Client: The target is an acyl carrier protein from Alphaproteobacteria: MQTDVEMAVIEILAAQLLLTPSEIAPDARVDDLGLDSLGKVEAIFALEERFGITIPFNANEPDLPDFDFASVPGIVAGVARLIAERG

The starting design is a 92-residue minibinder: SPRVSSQELAEAFKKYRKGEISLDELVDVAVRFVQERFGVVPEDDEEGRARLRALAAQLLAKAAAEDEDLDDDELYFMIFYTLKEIISLARQ

Folding the sequences together gives this model.
């Protein structure tokens, strides 16, 4: 499950950045990737669509304790948690 | 035809704020966006589809009436929150 989630997260981020998945390090920080706000929004929608989950989001505090969007591992952990909570 | 992208939605919102398209046109784009990705309301649920449109019209018009100049980041987040609110209310 986590390996499949990790690959999906990397693929979605790569699509937003016009990169191949191999060009994104598994421990990359989102700020280092150069993903702008529109790209972040699109990534959130893509993850929600892909996994049938609802990602909490606050425009004023995008790194709230409910979901860490600061790095690939943070996103992977958050998505995996939401999938498990969904049932 | 291709799915509505986040950029197409953001551009429609900007055009609506400038008076270049109608509220109905903006709502068409927004409803397509959420339906294509999330299937918020079944296509054969006429009452649900009407409710979704009404919520989208109300909430997008309210968001567009903000009187401050928003930079692109603020605009994208405002649209994003508006869409999530529309989806949440339509699913009640």
């Amino acid at each position: 499950m986590q390996t499949d989630v990790e690959m999906a997260v990397i693929e979605i981020l790569a699509a937003q950045l016009l990169l191949t998945p191999s060009e994104i390090a598994p421990d990359a920080r989102v700020d280092d990737l150069g993903l702008d706000s529109l790209g972040k929004v699109e990534a959130i929608f893509a993850l929600e669509e892909r996994f049938g989950i609802t990602i909490p989001f606050n425009a004023n505090e995008p790194d709230l304790p409910d979901f860490d969007f600061a790095s690939v591992p943070g996103i992977v952990a958050g998505v995996a948690r939401l999938i498990a909570e969904r049932g | 035809s291709p799915r509505v992208s986040s950029q197409e939605l953001a551009e429609a919102f900007k055009k609506y704020r400038k008076g270049e398209i109608s509220l109905d046109e903006l709502v068409d784009v927004a409803v397509r966006f959420v339906q294509e990705r999330f299937g918020v309301v079944p296509e054969d649920d006429e009452e649900g589809r009407a409710r979704l449109r009404a919520l989208a019209a109300q909430l997008l018009a309210k968001a567009a009436a903000e009187d401050e100049d928003l930079d692109d980041d603020e605009l994208y987040f405002m649209i994003f929150y508006t869409l999530k609110e529309i989806i949440s209310l339509a699913r009640q």

Where do they meet?

Consultant: Every structure and binding change here is a computational prediction, not an experimental observation. The target offers a hydrophobic helical patch of Leu38, Val41, Ile44 and Phe45, along with Ser37, the acidic Glu42, Glu48 and Glu49, and a loop stretch from Thr54 to Ala59. The binder covers much of this with helix 4, assisted by helices 1 and 2 and its N-terminal loop. Each variant mutates the binder and is compared with the reference, meaning the best design so far.

Client: Binder Asp73, in helix 4, touches and hydrogen-bonds to target Ser37. Is the Asp73→Glu variant a better binder than the start?

Consultant: No, it is predicted to be poorer. Glutamate still touches Ser37 but loses the hydrogen bond, and binder Lys84 loses its bond to the backbone of target Ile55. The extra methylene probably carries the carboxylate out of position.

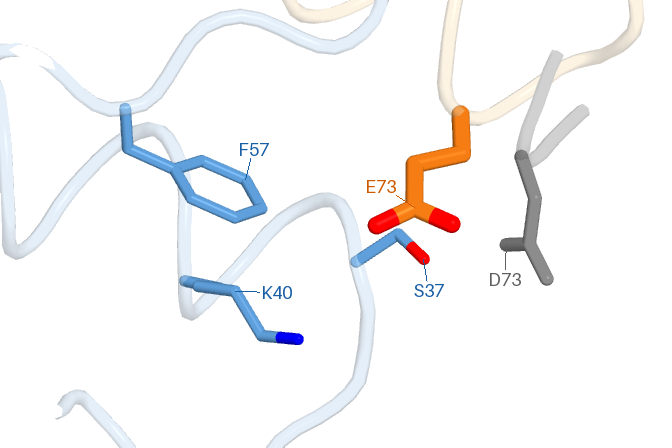
Asp73→Glu beside target Ser37, Lys40 and Phe57, with the old side chain gray, the new one orange and target residues blue. Each close-up shows one of several predicted models, with close polar atoms joined by dashes; some don't hold up in repeat predictions, and the text doesn't count them.

Client: Binder Tyr81, also in helix 4, lies against target Phe57 and Asn58, hydrogen-bonding to their backbones and that of Ala59. Would Tyr81→Arg make a stronger or weaker binder?

Consultant: Neither; predicted binding is comparable, and the reference stays. Arginine only touches Ala59, which suggests that tyrosine's loop hydrogen bonds bring little net benefit.

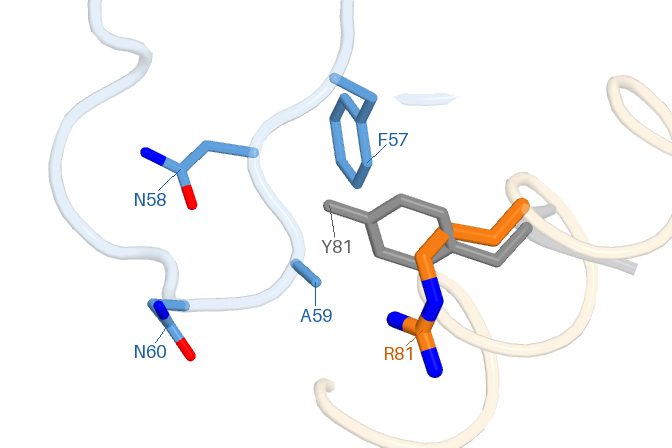
Tyr81→Arg beside target Phe57, Asn58 and Ala59.

Client: On the same helix, Phe77 contacts target Ser37, Val41, Phe57 and Ala59. What does Phe77→Ala do to engagement?

Consultant: Probably nothing, by the prediction, so phenylalanine stays. Alanine reaches only Ala59, and binder Tyr81 loses its bond to the Phe57 backbone. New contacts may compensate: binder Ser6 meets target Leu38, and binder Arg37 forms a salt bridge with target Glu42.

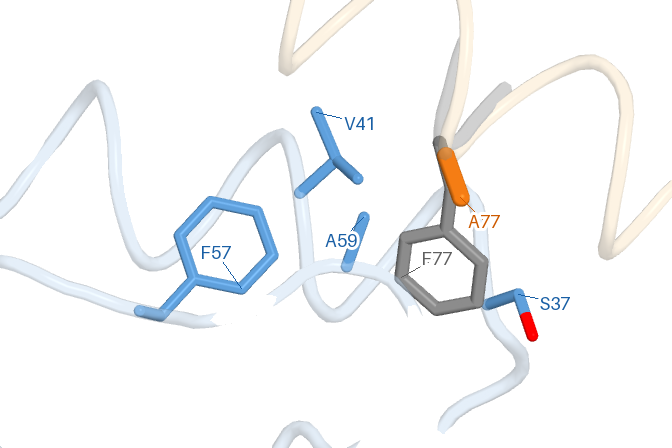
Phe77→Ala among target Ser37, Val41, Phe57 and Ala59.

Client: Binder Lys84, in helix 4, forms a salt bridge with target Glu48 and a hydrogen bond to the backbone of target Ile55. Does Lys84→Ala weaken or strengthen the grip?

Consultant: It greatly weakens the predicted grip, and the binder can no longer be placed reliably. Alanine can make neither polar interaction, so it likely removes an anchor.

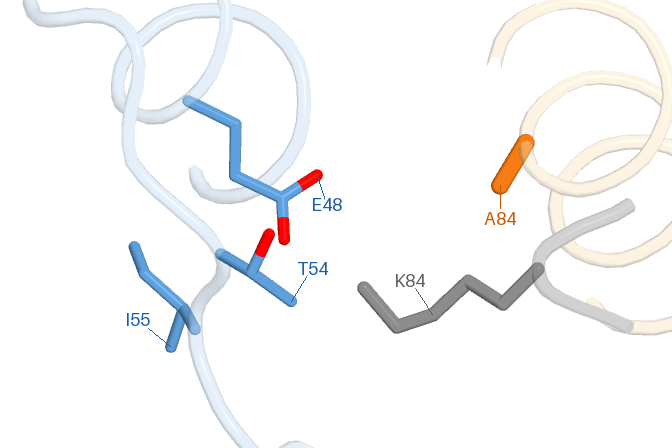
Lys84→Ala near target Glu48, Thr54 and Ile55.

Client: Binder Tyr76, in helix 4, rests on target Ser37 and Leu38. Is the Tyr76→Phe variant a better binder?

Consultant: No, it is predicted to be far poorer, with no dependable bound arrangement. Only the hydroxyl is removed, so that group seems to matter, although the contacts do not show why.

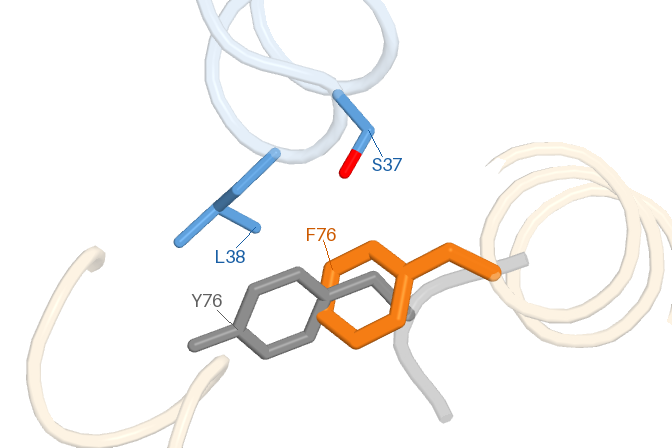
Tyr76→Phe beside target Ser37 and Leu38.

Client: Binder Leu83, in helix 4, touches target Phe45. With Leu83→Ile, would you call the result stronger or weaker?

Consultant: Stronger, as modelled, and this becomes the reference. Isoleucine still meets Phe45. Binder Arg37 gains a salt bridge to target Glu42, while binder Tyr81 loses its bond to the backbone of target Phe57. The same shifts accompany Phe77→Ala without a net gain, so a better fit of the β-branched side chain may contribute here.

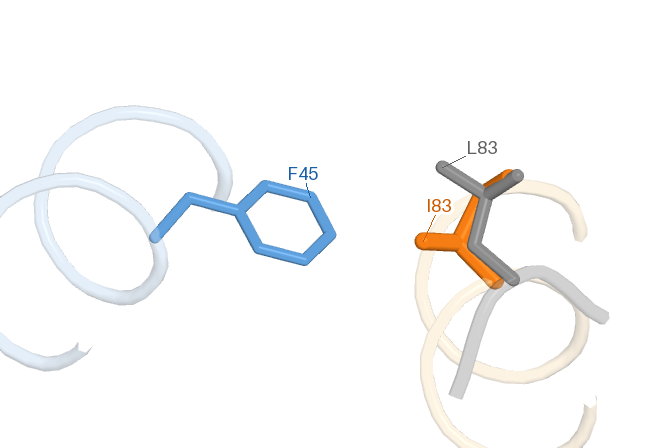
Leu83→Ile next to target Phe45.

Client: Binder Phe38, in helix 2, sits against target Phe45, Glu48 and Glu49. What do you predict for engagement with Phe38→Trp?

Consultant: Much weaker engagement is expected. Tryptophan retains only Phe45. Binder Gln7 also comes away from target Leu38, and binder Arg37 from target Glu49, as though the larger ring wedges the surfaces apart.

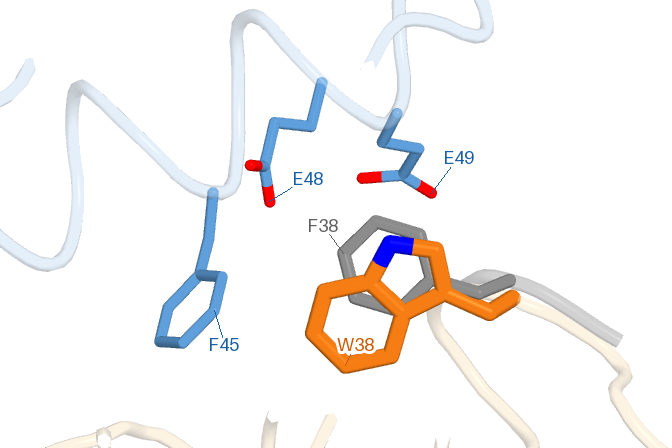
Phe38→Trp beside target Phe45, Glu48 and Glu49.

Client: Binder Phe80, in helix 4, covers target Val41, Ile44 and Phe45. Does Phe80→Asp tighten or loosen the grip?

Consultant: It loosens the computed grip severely, leaving no trustworthy placement. A carboxylate is costly to strip of water, and this hydrophobic patch probably offers nothing in return.

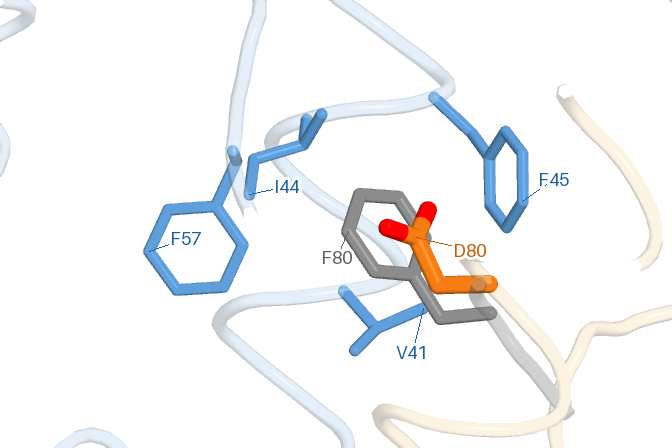
Phe80→Asp among target Val41, Ile44, Phe45 and Phe57.

Client: In the reference carrying Ile83, binder Tyr76 still contacts target Ser37 and Leu38. Does Tyr76→Phe give a better binder here?

Consultant: No, it is predicted to be poorer. The ring keeps Leu38 but leaves Ser37, and binder Ser6 no longer nestles against target Glu42. The hydroxyl may help seat the ring by Ser37, which would fit the loss in both backgrounds.

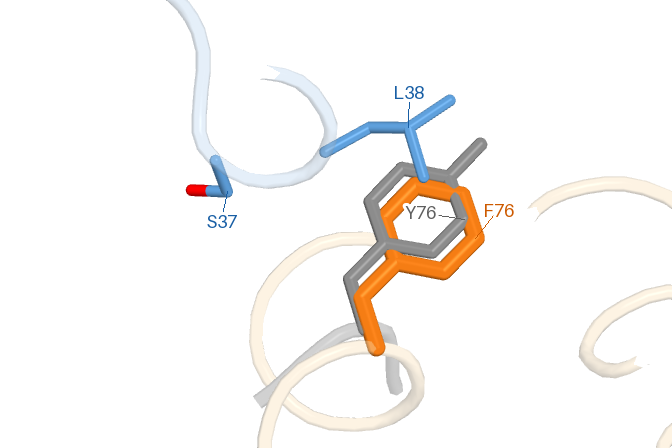
Tyr76→Phe with target Ser37 and Leu38.

Client: Back at binder Phe80, over target Val41, Ile44 and Phe45, would Phe80→Asn be stronger or weaker?

Consultant: Weaker, in the prediction. Asparagine touches target Val41, Phe45 and Phe57. Binder Ser6 gains a backbone hydrogen bond to target Glu42, but binder Lys84 loses its bond to target Ile55. A neutral amide is probably easier to bury than aspartate, yet neither replaces a broad nonpolar ring.

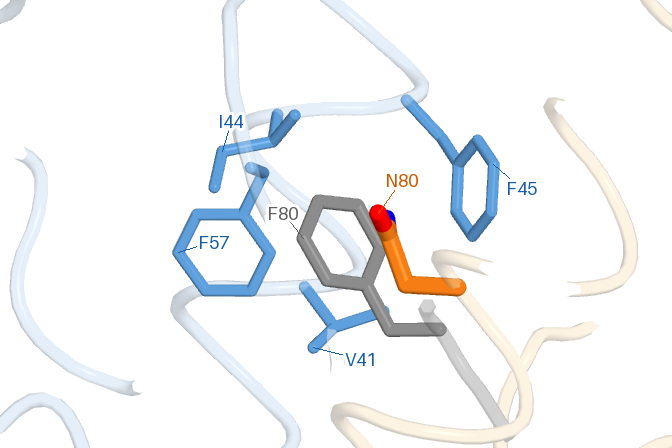
Phe80→Asn among target Val41, Ile44, Phe45 and Phe57.

Client: Binder Lys84 now touches target Phe57, besides bonding to Glu48 and the Ile55 backbone. How would Lys84→Leu affect engagement?

Consultant: Expect far weaker engagement; no convincing complex emerges. Leucine supplies hydrocarbon bulk that alanine lacks, but apparently bulk cannot stand in for lysine's charged tip.

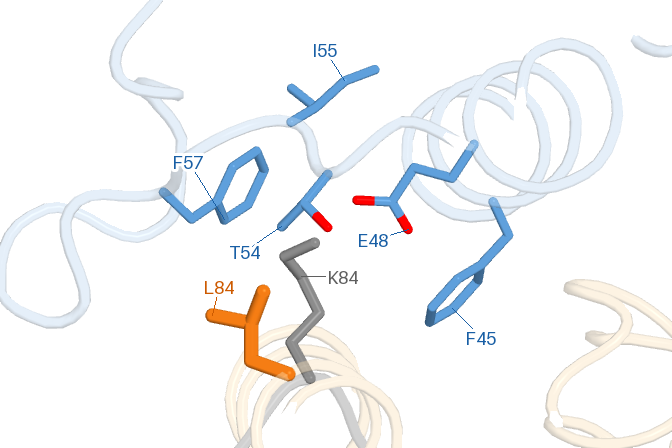
Lys84→Leu laid onto the reference pose, near target Glu48, Ile55 and Phe57.

Client: And does Lys84→Ile, replacing the same link to target Glu48, Ile55 and Phe57, weaken or strengthen the grip?

Consultant: It sharply weakens the modelled grip, and the binder's position is again uncertain. Alanine, leucine and isoleucine all lack lysine's reach, charge and side-chain hydrogen-bond donor, which is the likely common cause.

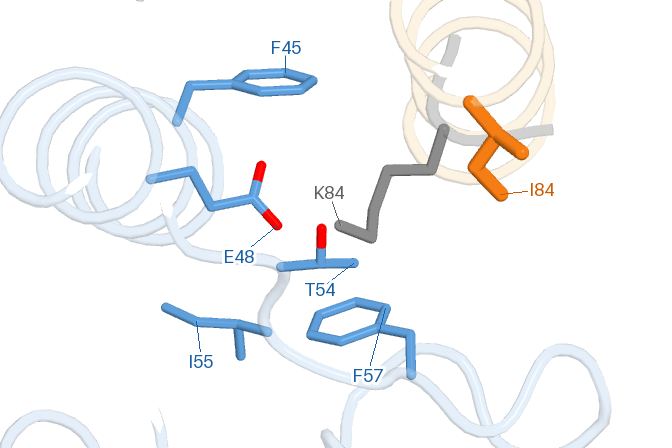
Lys84→Ile laid onto the reference pose, near target Glu48, Ile55 and Phe57.

Client: Arg3, in the binder's N-terminal loop, forms a salt bridge with target Glu49. Is the Arg3→Asn variant better than the reference?

Consultant: No, its predicted binding is far poorer. Asparagine makes no lasting contact with the target. Being short and neutral, it presumably cannot tether the loop to this acidic edge.

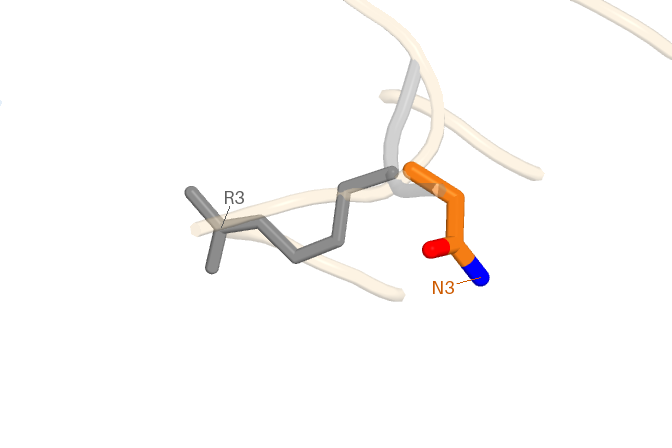
Arg3→Asn with the reference binder laid onto the new pose, and no target residue close enough to draw.

Client: Binder Ile83 leans on target Phe45. Would Ile83→Phe bind more strongly or more weakly?

Consultant: Much more weakly, as computed, with no reliable docking position. Aromatic rings can pair well, but this space may only have room for something the size of leucine or isoleucine.

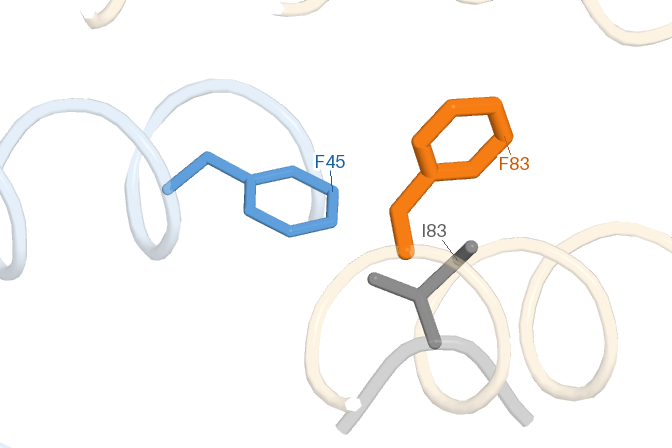
Ile83→Phe next to target Phe45.

Client: Binder Ser6, in helix 1, touches and hydrogen-bonds to target Glu42. Predict the consequence of Ser6→Phe for engagement.

Consultant: Much stronger engagement is predicted, and this variant, which keeps Ile83, becomes the reference. Phenylalanine spreads across target Leu38, Val41, Glu42 and Phe45, with a backbone hydrogen bond to Glu42. Binder Gln7 gains a backbone bond to that glutamate too, binder Tyr81 bonds to the backbone of target Ala59, and binder Lys84 settles against target Glu48. The ring probably buries hydrophobic surface that serine leaves uncovered.

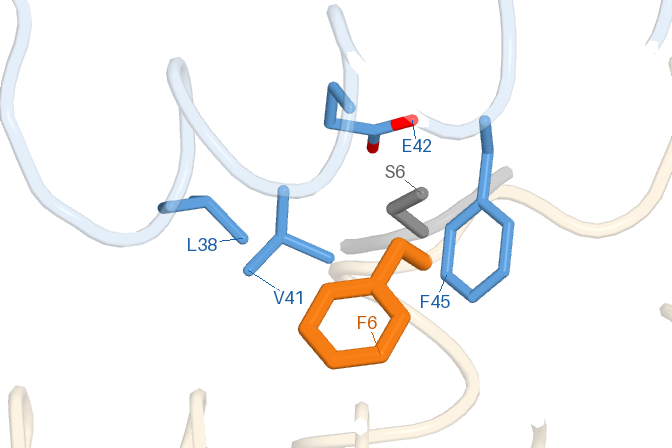
Ser6→Phe among target Leu38, Val41, Glu42 and Phe45.

Client: Binder Phe77 still contacts target Ser37, Val41, Phe57 and Ala59. Does Phe77→Thr strengthen or weaken the grip?

Consultant: It weakens the predicted grip. Threonine only grazes Ala59, and binder Lys84 lies less snugly against target Glu48, although binder Tyr81 regains contact with Phe57 and a bond to its backbone. Since alanine is tolerated in the starting design, losing the ring cannot be the whole explanation. Threonine's poorer fit to a helix, or the changed reference, may matter.

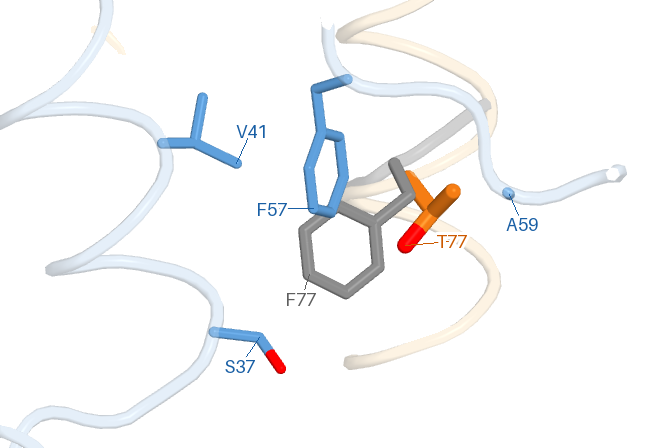
Phe77→Thr among target Ser37, Val41, Phe57 and Ala59.

Client: Binder Gln7, in helix 1, touches target Leu38 and makes a backbone hydrogen bond to target Glu42. Is the Gln7→Ser variant a better binder?

Consultant: No, they are predicted to be on par, so glutamine stays. Serine keeps both interactions, which apparently do not need a long side chain.

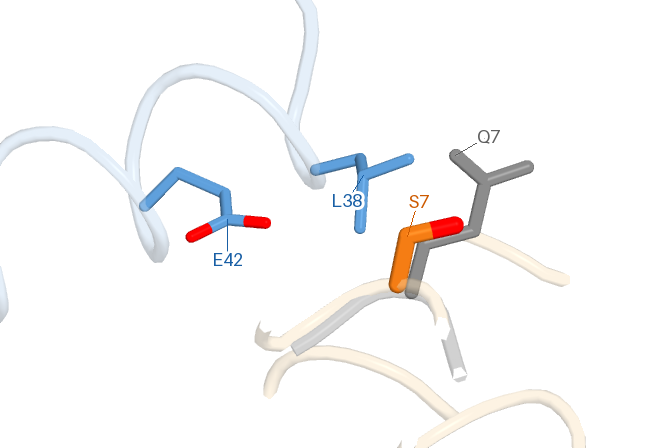
Gln7→Ser beside target Leu38 and Glu42.

Client: Where binder Ile83 meets target Phe45, would Ile83→Arg give a stronger or weaker binder?

Consultant: Far weaker, by the prediction, and no clear binding mode remains. Despite the target's nearby Glu48, a long, charged side chain probably fits badly in a spot that suits compact hydrocarbons.

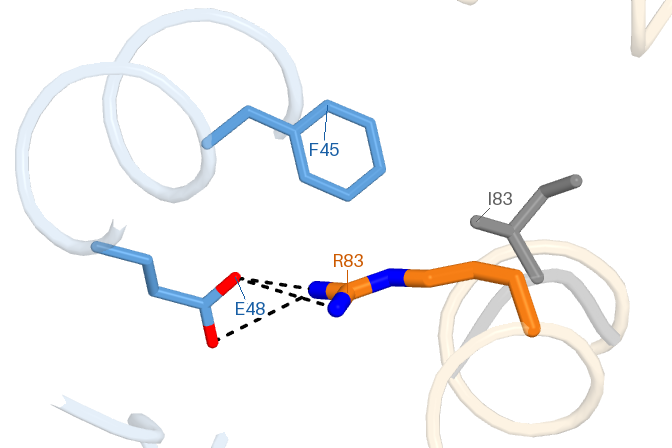
Ile83→Arg near target Phe45 and Glu48.

Client: Which design comes out best overall?

Consultant: The one carrying Leu83→Ile and Ser6→Phe. It has a confidently modelled interface and is predicted to bind far better than the start: SPRVSFQELAEAFKKYRKGEISLDELVDVAVRFVQERFGVVPEDDEEGRARLRALAAQLLAKAAAEDEDLDDDELYFMIFYTIKEIISLARQ

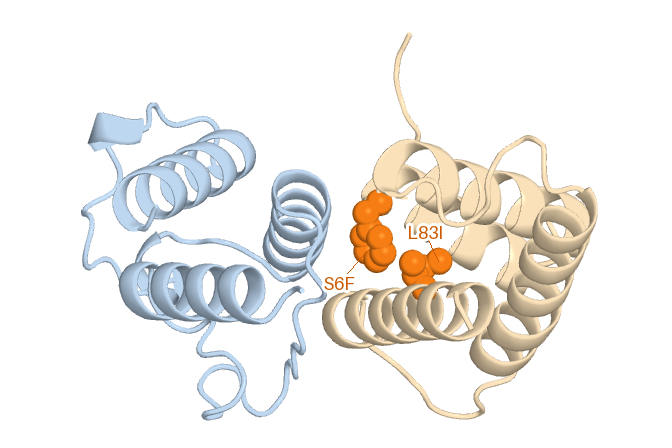
The whole final complex, with the target pale blue, the binder pale orange and the side chains from Ser6→Phe and Leu83→Ile as orange spheres.

Client: So what does this target want from a binder?

Consultant: The predictions favor well-fitted hydrophobic cover around target Val41 and Phe45, supplied by phenylalanines at binder positions 6, 38 and 80 and isoleucine at 83. Around that core they favor long, positive side chains, with binder Lys84 reaching target Glu48 and the Ile55 backbone, and binder Arg3 reaching target Glu49. Beside target Ser37, they prefer binder Asp73 and Tyr76 even to the closely related glutamate and phenylalanine.

Binder positions 7 and 81 look more tolerant, on one substitution each, while the evidence at 77 is mixed. The predictions argue against polar or charged side chains at 80, arginine at 83, oversized rings at 38 or 83, and giving up the positive charge at 3 or 84.